# Shaping a minibinder against a PaaI family thioesterase

The binder covers a surface of strands and loops where exposed backbone groups and hydrophobic side chains lie between charged residues. This surface belongs to a PaaI family thioesterase from Epsilonproteobacteria, and the 88-residue helical minibinder meets it mainly through its third helix.

Target sequence: MMRQEELEMEERVDMEDETSDTEFEQVKLATHQSINHTLCGVLLELDVGYAKVALDTVQEMSVDDMGLVHGGFTFGAADFAAMAAINDPNVVLVNSECRFLSPVKVGERIIFEARALTQEGRKRQVHVVGKFEEIKVFEGHFLTVILDAHVLELKLLKEKEQQEKEE

Starting binder: QTNEEALRRFLGRNPSEEELARVKKFLQELRFETDEQKQVRQDLLLALNNLIRAKRRGSRAGQARARRAAYAAVRGHDLGDEFIEFLQ

Predicted starting complex, target first:
């Protein structure tokens, strides 16, 4: 039977976590909020360093009359999962190395699980596995960087500075 | 009965993590044709995930916030009668 001191310690910890964690407990998607869910998938789960995305493959993704899904859509959903796993408004993809391990046919639902591996300064690496049922159809590593601001803001500021120098 | 009314009734009973997990699984298996419905499902699933986390940590404020997010996600939207029936 747990001692009274142990019960009081557990209760105190819970209350302190509640007070300090109210904003942390609400995990929200902080990037890619306007993504096209039909073409890029739907986020099913989100946690620190983890995301699960479902891609329901549709006719618009087909490359032929057999219903072969273009690998770009498989990659697109995997990338969405990777970016969501980092979940920073200023995340950008820098590099990806991946393999397409089995063909995907229109009508199949692919589940992508993304896990952040390590971080080195602003660099974040994410491992993504995509499966149709039990069959692995995709696997990749995504190298990302977290910038100081939105990439398009930084690009605009750089163009403005260059323009002023040339005048 | 609207999806929001059914959800309020269900979550107001303070369902267990197992019950919440079953609702999540049901939502994940549904197929929707519109991006609006897909977005509502995504928002609702994230709210339910946050509710489960708040319950595990004993956070009453977190649970209330997650419930409000869940209600807001479905407000004015139609996820179908199958969802309402499943919540009973």
């Amino acid at each position: 039977m747990m001692r009274q001191e142990e019960l009081e310690m557990e209760e105190r910890v819970d209350m302190e976590d509640e007070t300090s964690d109210t904003e942390f407990e609400q995990v929200k998607l902080a990037t890619h909020q306007s993504i096209n869910h039909t073409l890029c998938g739907v986020l099913l789960e989100l946690d620190v360093g983890y995301a699960k995305v479902a891609l329901d493959t549709v006719q618009e993704m087909s490359v032929d009359d057999m219903g072969l899904v273009h690998g770009g859509f498989t990659f697109g959903a995997a990338d969405f999962a990777a970016m969501a796993a980092i979940n920073d408004p200023n995340v950008v993809l820098v590099n990806s190395e991946c393999r397409f391990l089995s063909p995907v046919k229109v009508g199949e639902r692919i589940i992508f699980e993304a896990r952040a591996l390590t971080q080195e300064g602003r660099k974040r690496q994410v491992h993504v596995v995509g499966k149709f049922e039990e069959i692995k159809v995709f696997e990749g590593h995504f190298l990302t960087v977290i910038l100081d601001a939105h990439v398009l803001e930084l690009k605009l500021l750089k163009e403005k500075e260059q323009q002023e120098k040339e005048e | 009965q609207t999806n929001e009314e059914a959800l309020r009734r269900f979550l107001g009973r303070n369902p267990s993590e197992e019950e919440l997990a079953r609702v999540k699984k049901f939502l994940q298996e549904l197929r929707f044709e519109t991006d609006e419905q897909k977005q509502v499902r995504q928002d609702l699933l994230l709210a339910l995930n946050n509710l489960i986390r708040a319950k595990r940590r004993g956070s009453r404020a977190g649970q209330a916030r997650a419930r409000r997010a869940a209600y807001a996600a479905v407000r004015g939207h139609d996820l179908g009668d199958e969802f309402i029936e499943f919540l009973q």

All structures and binding effects here are computed, not measured, and may be mistaken. Each variant is made from and compared with the baseline, the best design so far.

## 1. Glu17 to Ala, Glu82 to Pro

Mutating binder Glu17 to Ala and Glu82 to Pro is computed to be unfavorable. Neither position, in helices 2 and 5, holds a steady target contact before or after, so contacts offer no explanation. Proline may disturb its helix. The starting design remains the baseline.

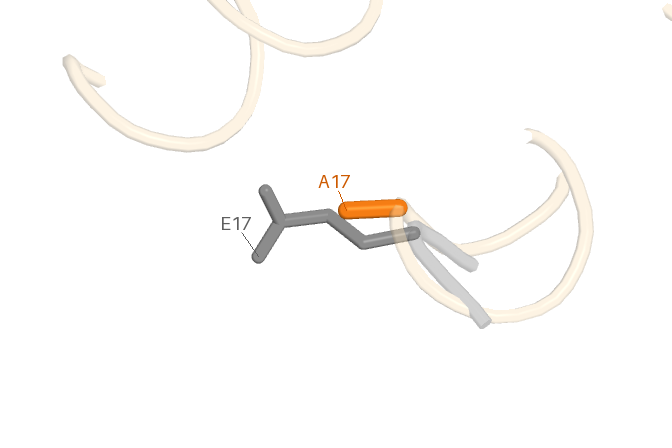
Glu17 to Ala, with the old side chain gray and the new one orange; target residues, blue in close-ups, are too distant to appear. Here and below, any dashes link polar atoms that lie close in one sampled model; a bond that most other predictions lack is treated as absent in the text.

## 2. Lys38 to Ile, Asn50 to His

The variant with Lys38 to Ile and Asn50 to His, both in helix 3, ranks worse. In the baseline, Lys38 lies against target His37 and Val42 and hydrogen-bonds to Thr38, while Asn50 bonds to the backbone of target Val27. The variant cannot be placed reliably, so its contacts are unknown.

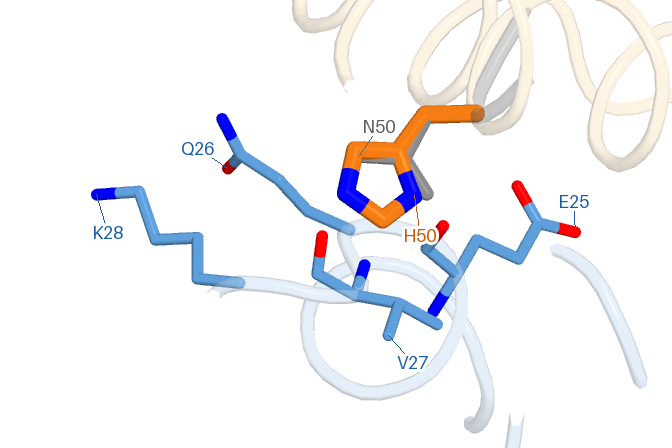
Asn50 to His, overlaid on the baseline pose beside target Gln26 and Val27.

## 3. Leu30 to Glu, Asp35 to Phe

Changing Leu30 to Glu and Asp35 to Phe leaves the rank about the same. Binder loop position 30 loses its backbone hydrogen bond to target Arg109, and Phe35 replaces hydrogen bonds to target Thr38 with packing. New contacts elsewhere, including a salt bridge from binder Arg67 to target Asp14, may compensate. The baseline stands.

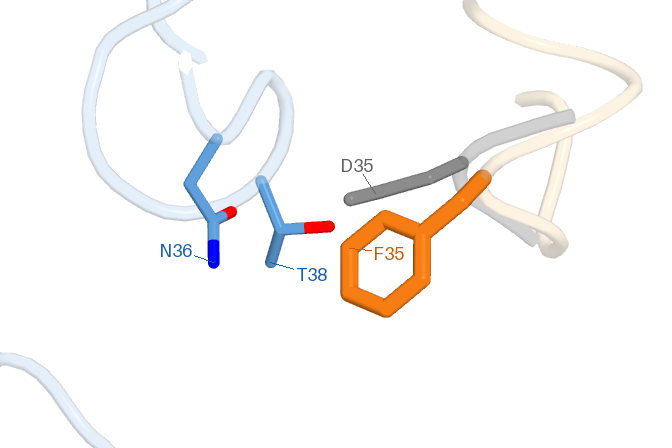
Asp35 to Phe near target Asn36 and Thr38.

## 4. Arg57 to His, Arg65 to Lys

Together, Arg57 to His and Arg65 to Lys are expected to enhance affinity. Arg57 in helix 3 only grazes target Asp21, whereas histidine rests against Glu23 and Phe24, where a compact ring plausibly suits the aromatic neighbor. In helix 4, Lys65 preserves the contact with target Gln26, although it sits near the similarly charged Lys28. Their separate contributions are unknown, and both enter the baseline.

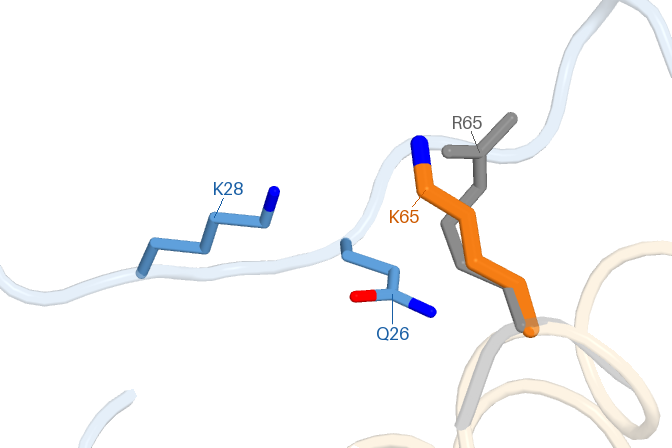
Arg65 to Lys beside target Gln26 and Lys28.

## 5. Leu30 to Ala, Asp35 to Gln

With Leu30 to Ala and Asp35 to Gln, the design is superior by the score. Ala30 keeps the hydrogen bond to target Arg109, which uses the binder's backbone. Gln35 gives up the bond to target Thr38 but packs against His37 and bonds to the backbone of Ile35 and His37. The longer, neutral amide can donate hydrogen bonds, which may help it engage this stretch. Both mutations are carried forward.

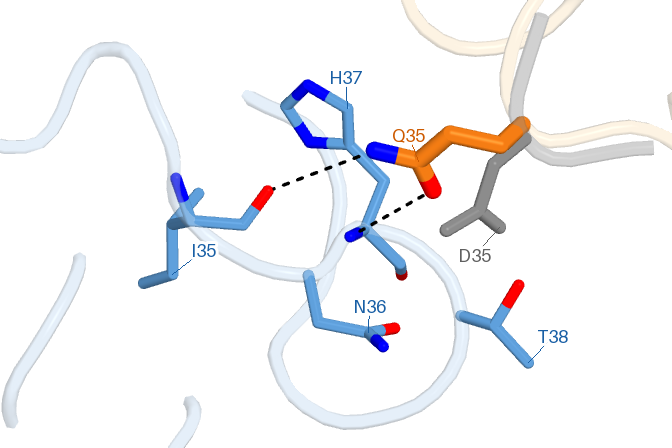
Asp35 to Gln alongside target Ile35 through Thr38.

## 6. Gln42 to Gly, Arg67 to Phe

Mutating Gln42 to Gly and Arg67 to Phe makes the design far less likely to bind, by the model. Gln42, in helix 3, lies against target Val42 and Leu43 and hydrogen-bonds to the Leu43 backbone. Glycine retains almost none of this and may loosen the helix. Phe67, in helix 4, also forfeits the salt bridge to target Asp14.

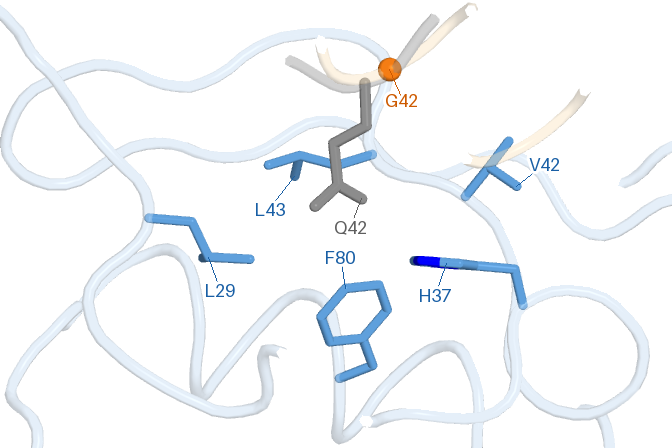
Gln42 to Gly facing target Val42 and Leu43.

## 7. Lys38 to Tyr, Gln42 to Ser

The combination of Lys38 to Tyr and Gln42 to Ser ranks far worse. Tyr38 still meets target His37 and Val42 but makes no bond to Thr38. Ser42 keeps the hydrogen bond to the target Leu43 backbone while losing glutamine's packing, which suggests that this bond alone is insufficient, though the tyrosine may share the blame.

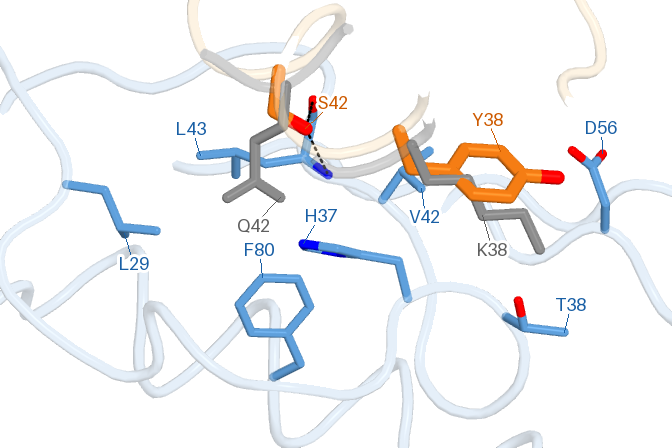
Lys38 to Tyr and Gln42 to Ser near target His37, Thr38, Val42 and Leu43.

## 8. Arg8 to Trp, Lys38 to Ile

Arg8 to Trp with Lys38 to Ile is expected to reduce affinity. In helix 1, Trp8 contacts target Leu7 and Glu10 but cannot replace arginine's salt bridge to Glu11. Ile38 retains packing against target His37 and Val42 without bonding to Thr38, and nearby binder Gln35 loses its bonds to target Ile35 and His37. A flexible lysine may fit here better than a branched or aromatic side chain.

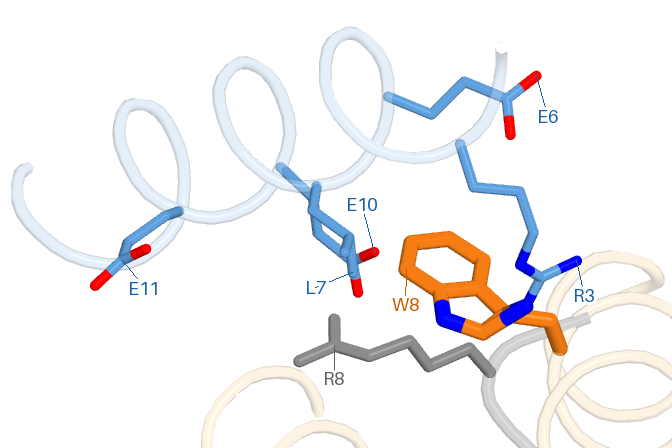
Arg8 to Trp near target Leu7, Glu10 and Glu11.

## 9. Ala54 to Tyr, Ser59 to Val

Changing Ala54 to Tyr and Ser59 to Val is computed to be strongly unfavorable. Tyr54, in helix 3, keeps alanine's contact with target Phe24 and adds bonds to the backbone of Phe24 and Gln26. However, loop residue Val59 loses serine's hydrogen bond to target Asp21, and binder Arg53 loses its salt bridge to target Asp47. These polar losses may outweigh the additions.

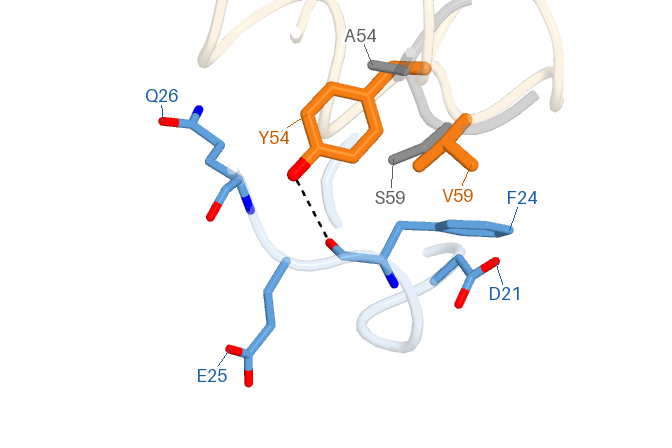
Ala54 to Tyr and Ser59 to Val around target Asp21, Phe24 and Gln26.

## 10. Asn49 to Val, Lys65 to Phe

The variant carrying Asn49 to Val and Lys65 to Phe is far inferior by the score. In the baseline, Asn49 of helix 3 just brushes target Glu45 and Leu46, and Lys65 lies against Gln26. Both become hydrophobic, but without a dependable pose the cause remains open.

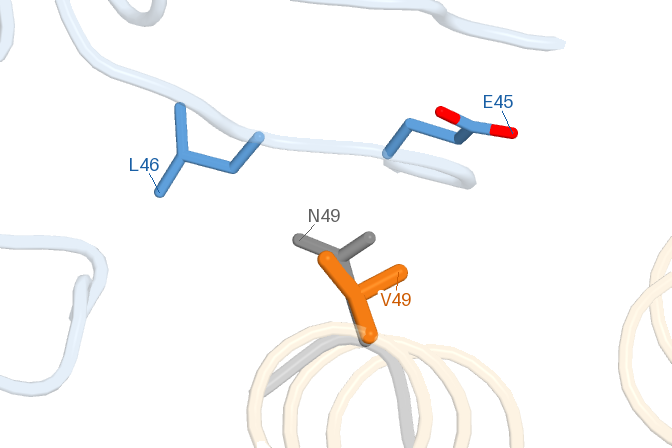
Asn49 to Val, overlaid on the baseline pose near target Glu45 and Leu46.

## 11. Arg9 to Leu, Ala54 to Gly

Arg9 to Leu and Ala54 to Gly together rank far worse. Position 9, in helix 1, loses its contact with target Met1. Gly54 lacks the methyl group that rests on target Phe24, and its flexibility may also weaken helix 3.

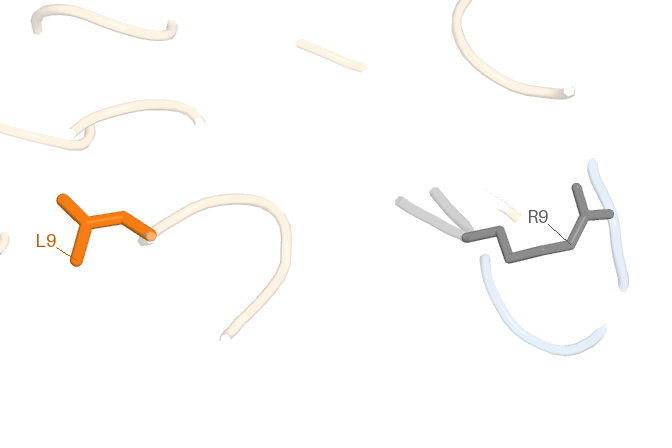
Arg9 to Leu, with no target residue near enough to draw.

## 12. Asn50 to Tyr, Ala61 to His

Mutating Asn50 to Tyr and Ala61 to His is expected to reduce affinity sharply. Tyr50 spreads across target Phe24, Glu25 and Gln26 but loses the hydrogen bond to the Val27 backbone. In helix 4, position 61 trades contact with target Glu18 for packing and a backbone hydrogen bond with Asp17. Broader contact may be a poor substitute for asparagine's well-placed amide.

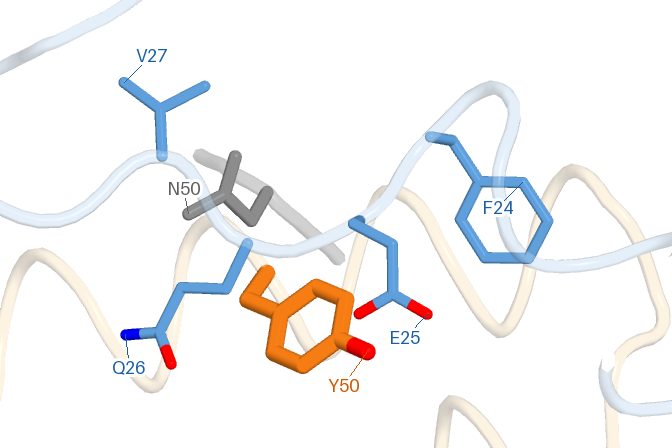
Asn50 to Tyr beside target Phe24 through Val27.

## 13. Ala64 to Gln, Arg67 to Lys

Ala64 to Gln and Arg67 to Lys, both in helix 4, are computed to be roughly neutral as a pair. Packing against target Asp14 fades and the salt bridge to it disappears. That bridge therefore seems dispensable, which points to Gln42 to Gly as the likelier source of the loss in variant 6. The baseline is unchanged.

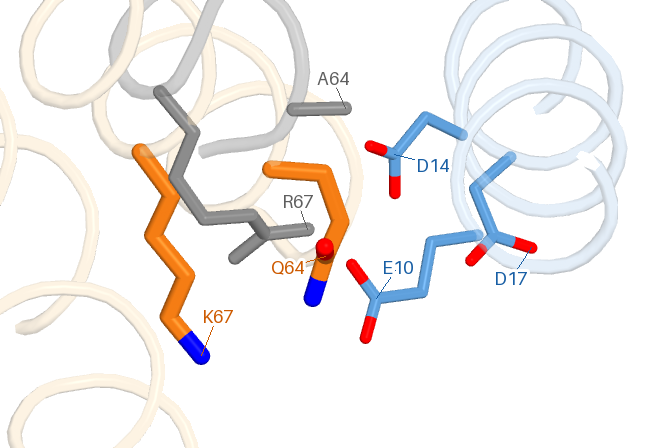
Ala64 to Gln and Arg67 to Lys near target Glu10, Asp14 and Asp17.

## 14. Arg53 to Pro, Ser59 to Asn

With Arg53 to Pro and Ser59 to Asn, the design is much less likely to bind, by the model. Arg53 lies against target Phe24 and Val27, bonds to the Glu25 backbone and pairs with Asp47. Proline keeps only a glancing contact with Phe24 and probably distorts helix 3. Asn59 also fails to preserve serine's bond to target Asp21.

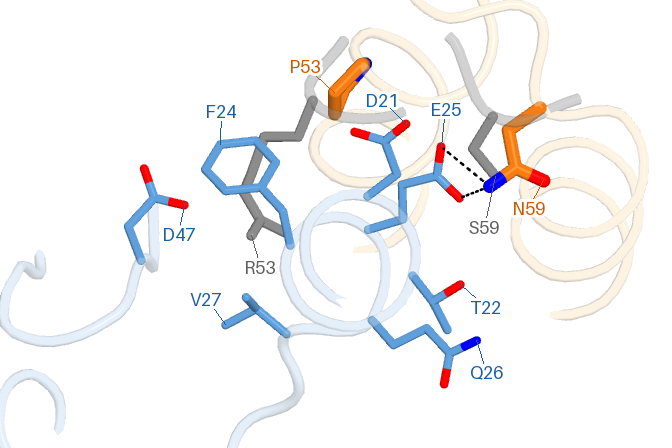
Arg53 to Pro and Ser59 to Asn near target Asp21, Phe24, Val27 and Asp47.

## 15. Asn50 to Phe, Lys65 to Arg

Combining Asn50 to Phe with Lys65 to Arg is computed to be highly unfavorable. Like tyrosine, Phe50 covers target Phe24 through Gln26 and loses the Val27 backbone bond. Arg65 leaves target Gln26 to bond with the Phe24 backbone, and binder Arg53 parts from target Asp47. The repeated pattern suggests that rings fit poorly at position 50.

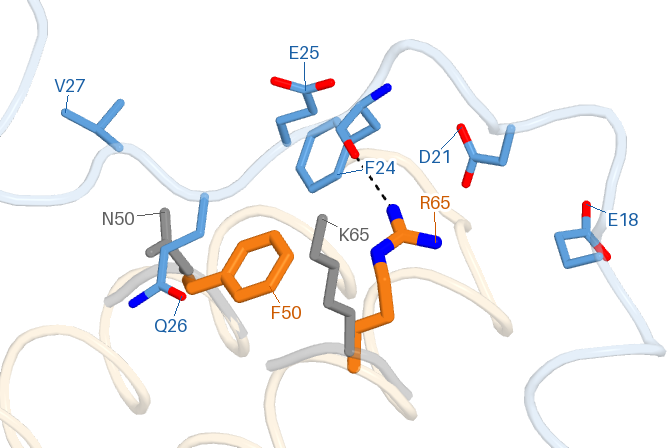
Asn50 to Phe and Lys65 to Arg beside target Phe24 through Val27.

## 16. Gln28 to Glu, Arg41 to Gln

Gln28 to Glu with Arg41 to Gln is expected to enhance affinity greatly. Arg41, in helix 3, holds a positive charge near target Arg109, whereas neutral Gln41 settles against Val42. Glu28, in helix 2, retains packing with target Leu44 and its backbone bond to Arg109, though a hydrogen bond to Glu45 gives way to a like-charge approach.

Reduced repulsion around Arg109 is a plausible explanation, but neither mutation is tested alone. Binder Lys38 now packs against target Thr38 without hydrogen-bonding, so that bond appears inessential. Both mutations join the baseline.

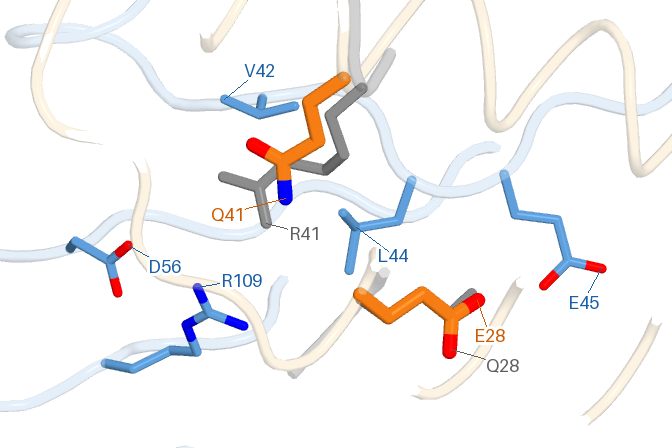
Gln28 to Glu and Arg41 to Gln near target Val42, Leu44, Glu45 and Arg109.

## 17. Ala30 to Leu, Gln35 to Asp

Reverting Ala30 to Leu and Gln35 to Asp gives a design about equal by the score. Leu30 keeps the backbone bond to target Arg109, while Asp35 bonds to target His37 and Thr38 instead of Ile35 and His37. The advantage seen in variant 5 may thus depend on the surrounding sequence. The baseline is retained.

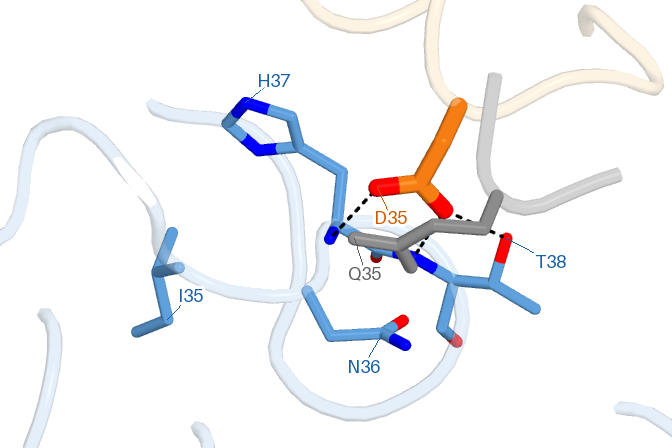
Gln35 to Asp alongside target Ile35 through Thr38.

## What this target wants from a binder

The best design is variant 16, which ranks far better than the start. It carries Gln28 to Glu, Leu30 to Ala, Asp35 to Gln, Arg41 to Gln, Arg57 to His and Arg65 to Lys.

Final binder: QTNEEALRRFLGRNPSEEELARVKKFLEEARFETQEQKQVQQDLLLALNNLIRAKRHGSRAGQAKARRAAYAAVRGHDLGDEFIEFLQ

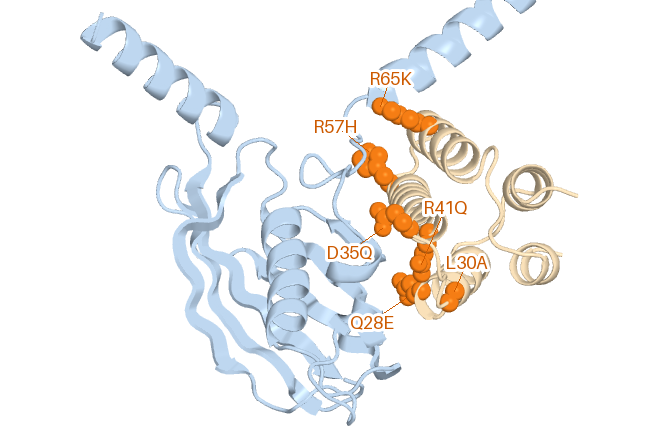
The final complex, with the target pale blue, the binder pale orange and side chains that differ from the start as orange spheres.

The predictions favor a helix 3 that combines packing with hydrogen bonds to exposed target backbone. Binder Gln42 and Asn50 supply amides for target Leu43 and Val27, and Arg53 supplies a long, positive side chain for Asp47. Binder Leu45 and Leu46, never mutated, cover target Leu44 and Leu43, while flexible Lys38 lies across His37 and Val42.

Around target Phe24 and Asp21, the preferred binder residues are compact: Ala54, His57 and Ser59. Near target Arg109, the predictions favor acidic Glu28 together with neutral Gln41. Binder positions 30, 35, 64 and 67 appear more tolerant.

Because every mutation comes with a partner, these preferences remain inferences. The predictions argue against glycine or proline in helix 3, a shortened side chain at 42, rings at 50, bulk at 54 and extra positive charge beside target Arg109.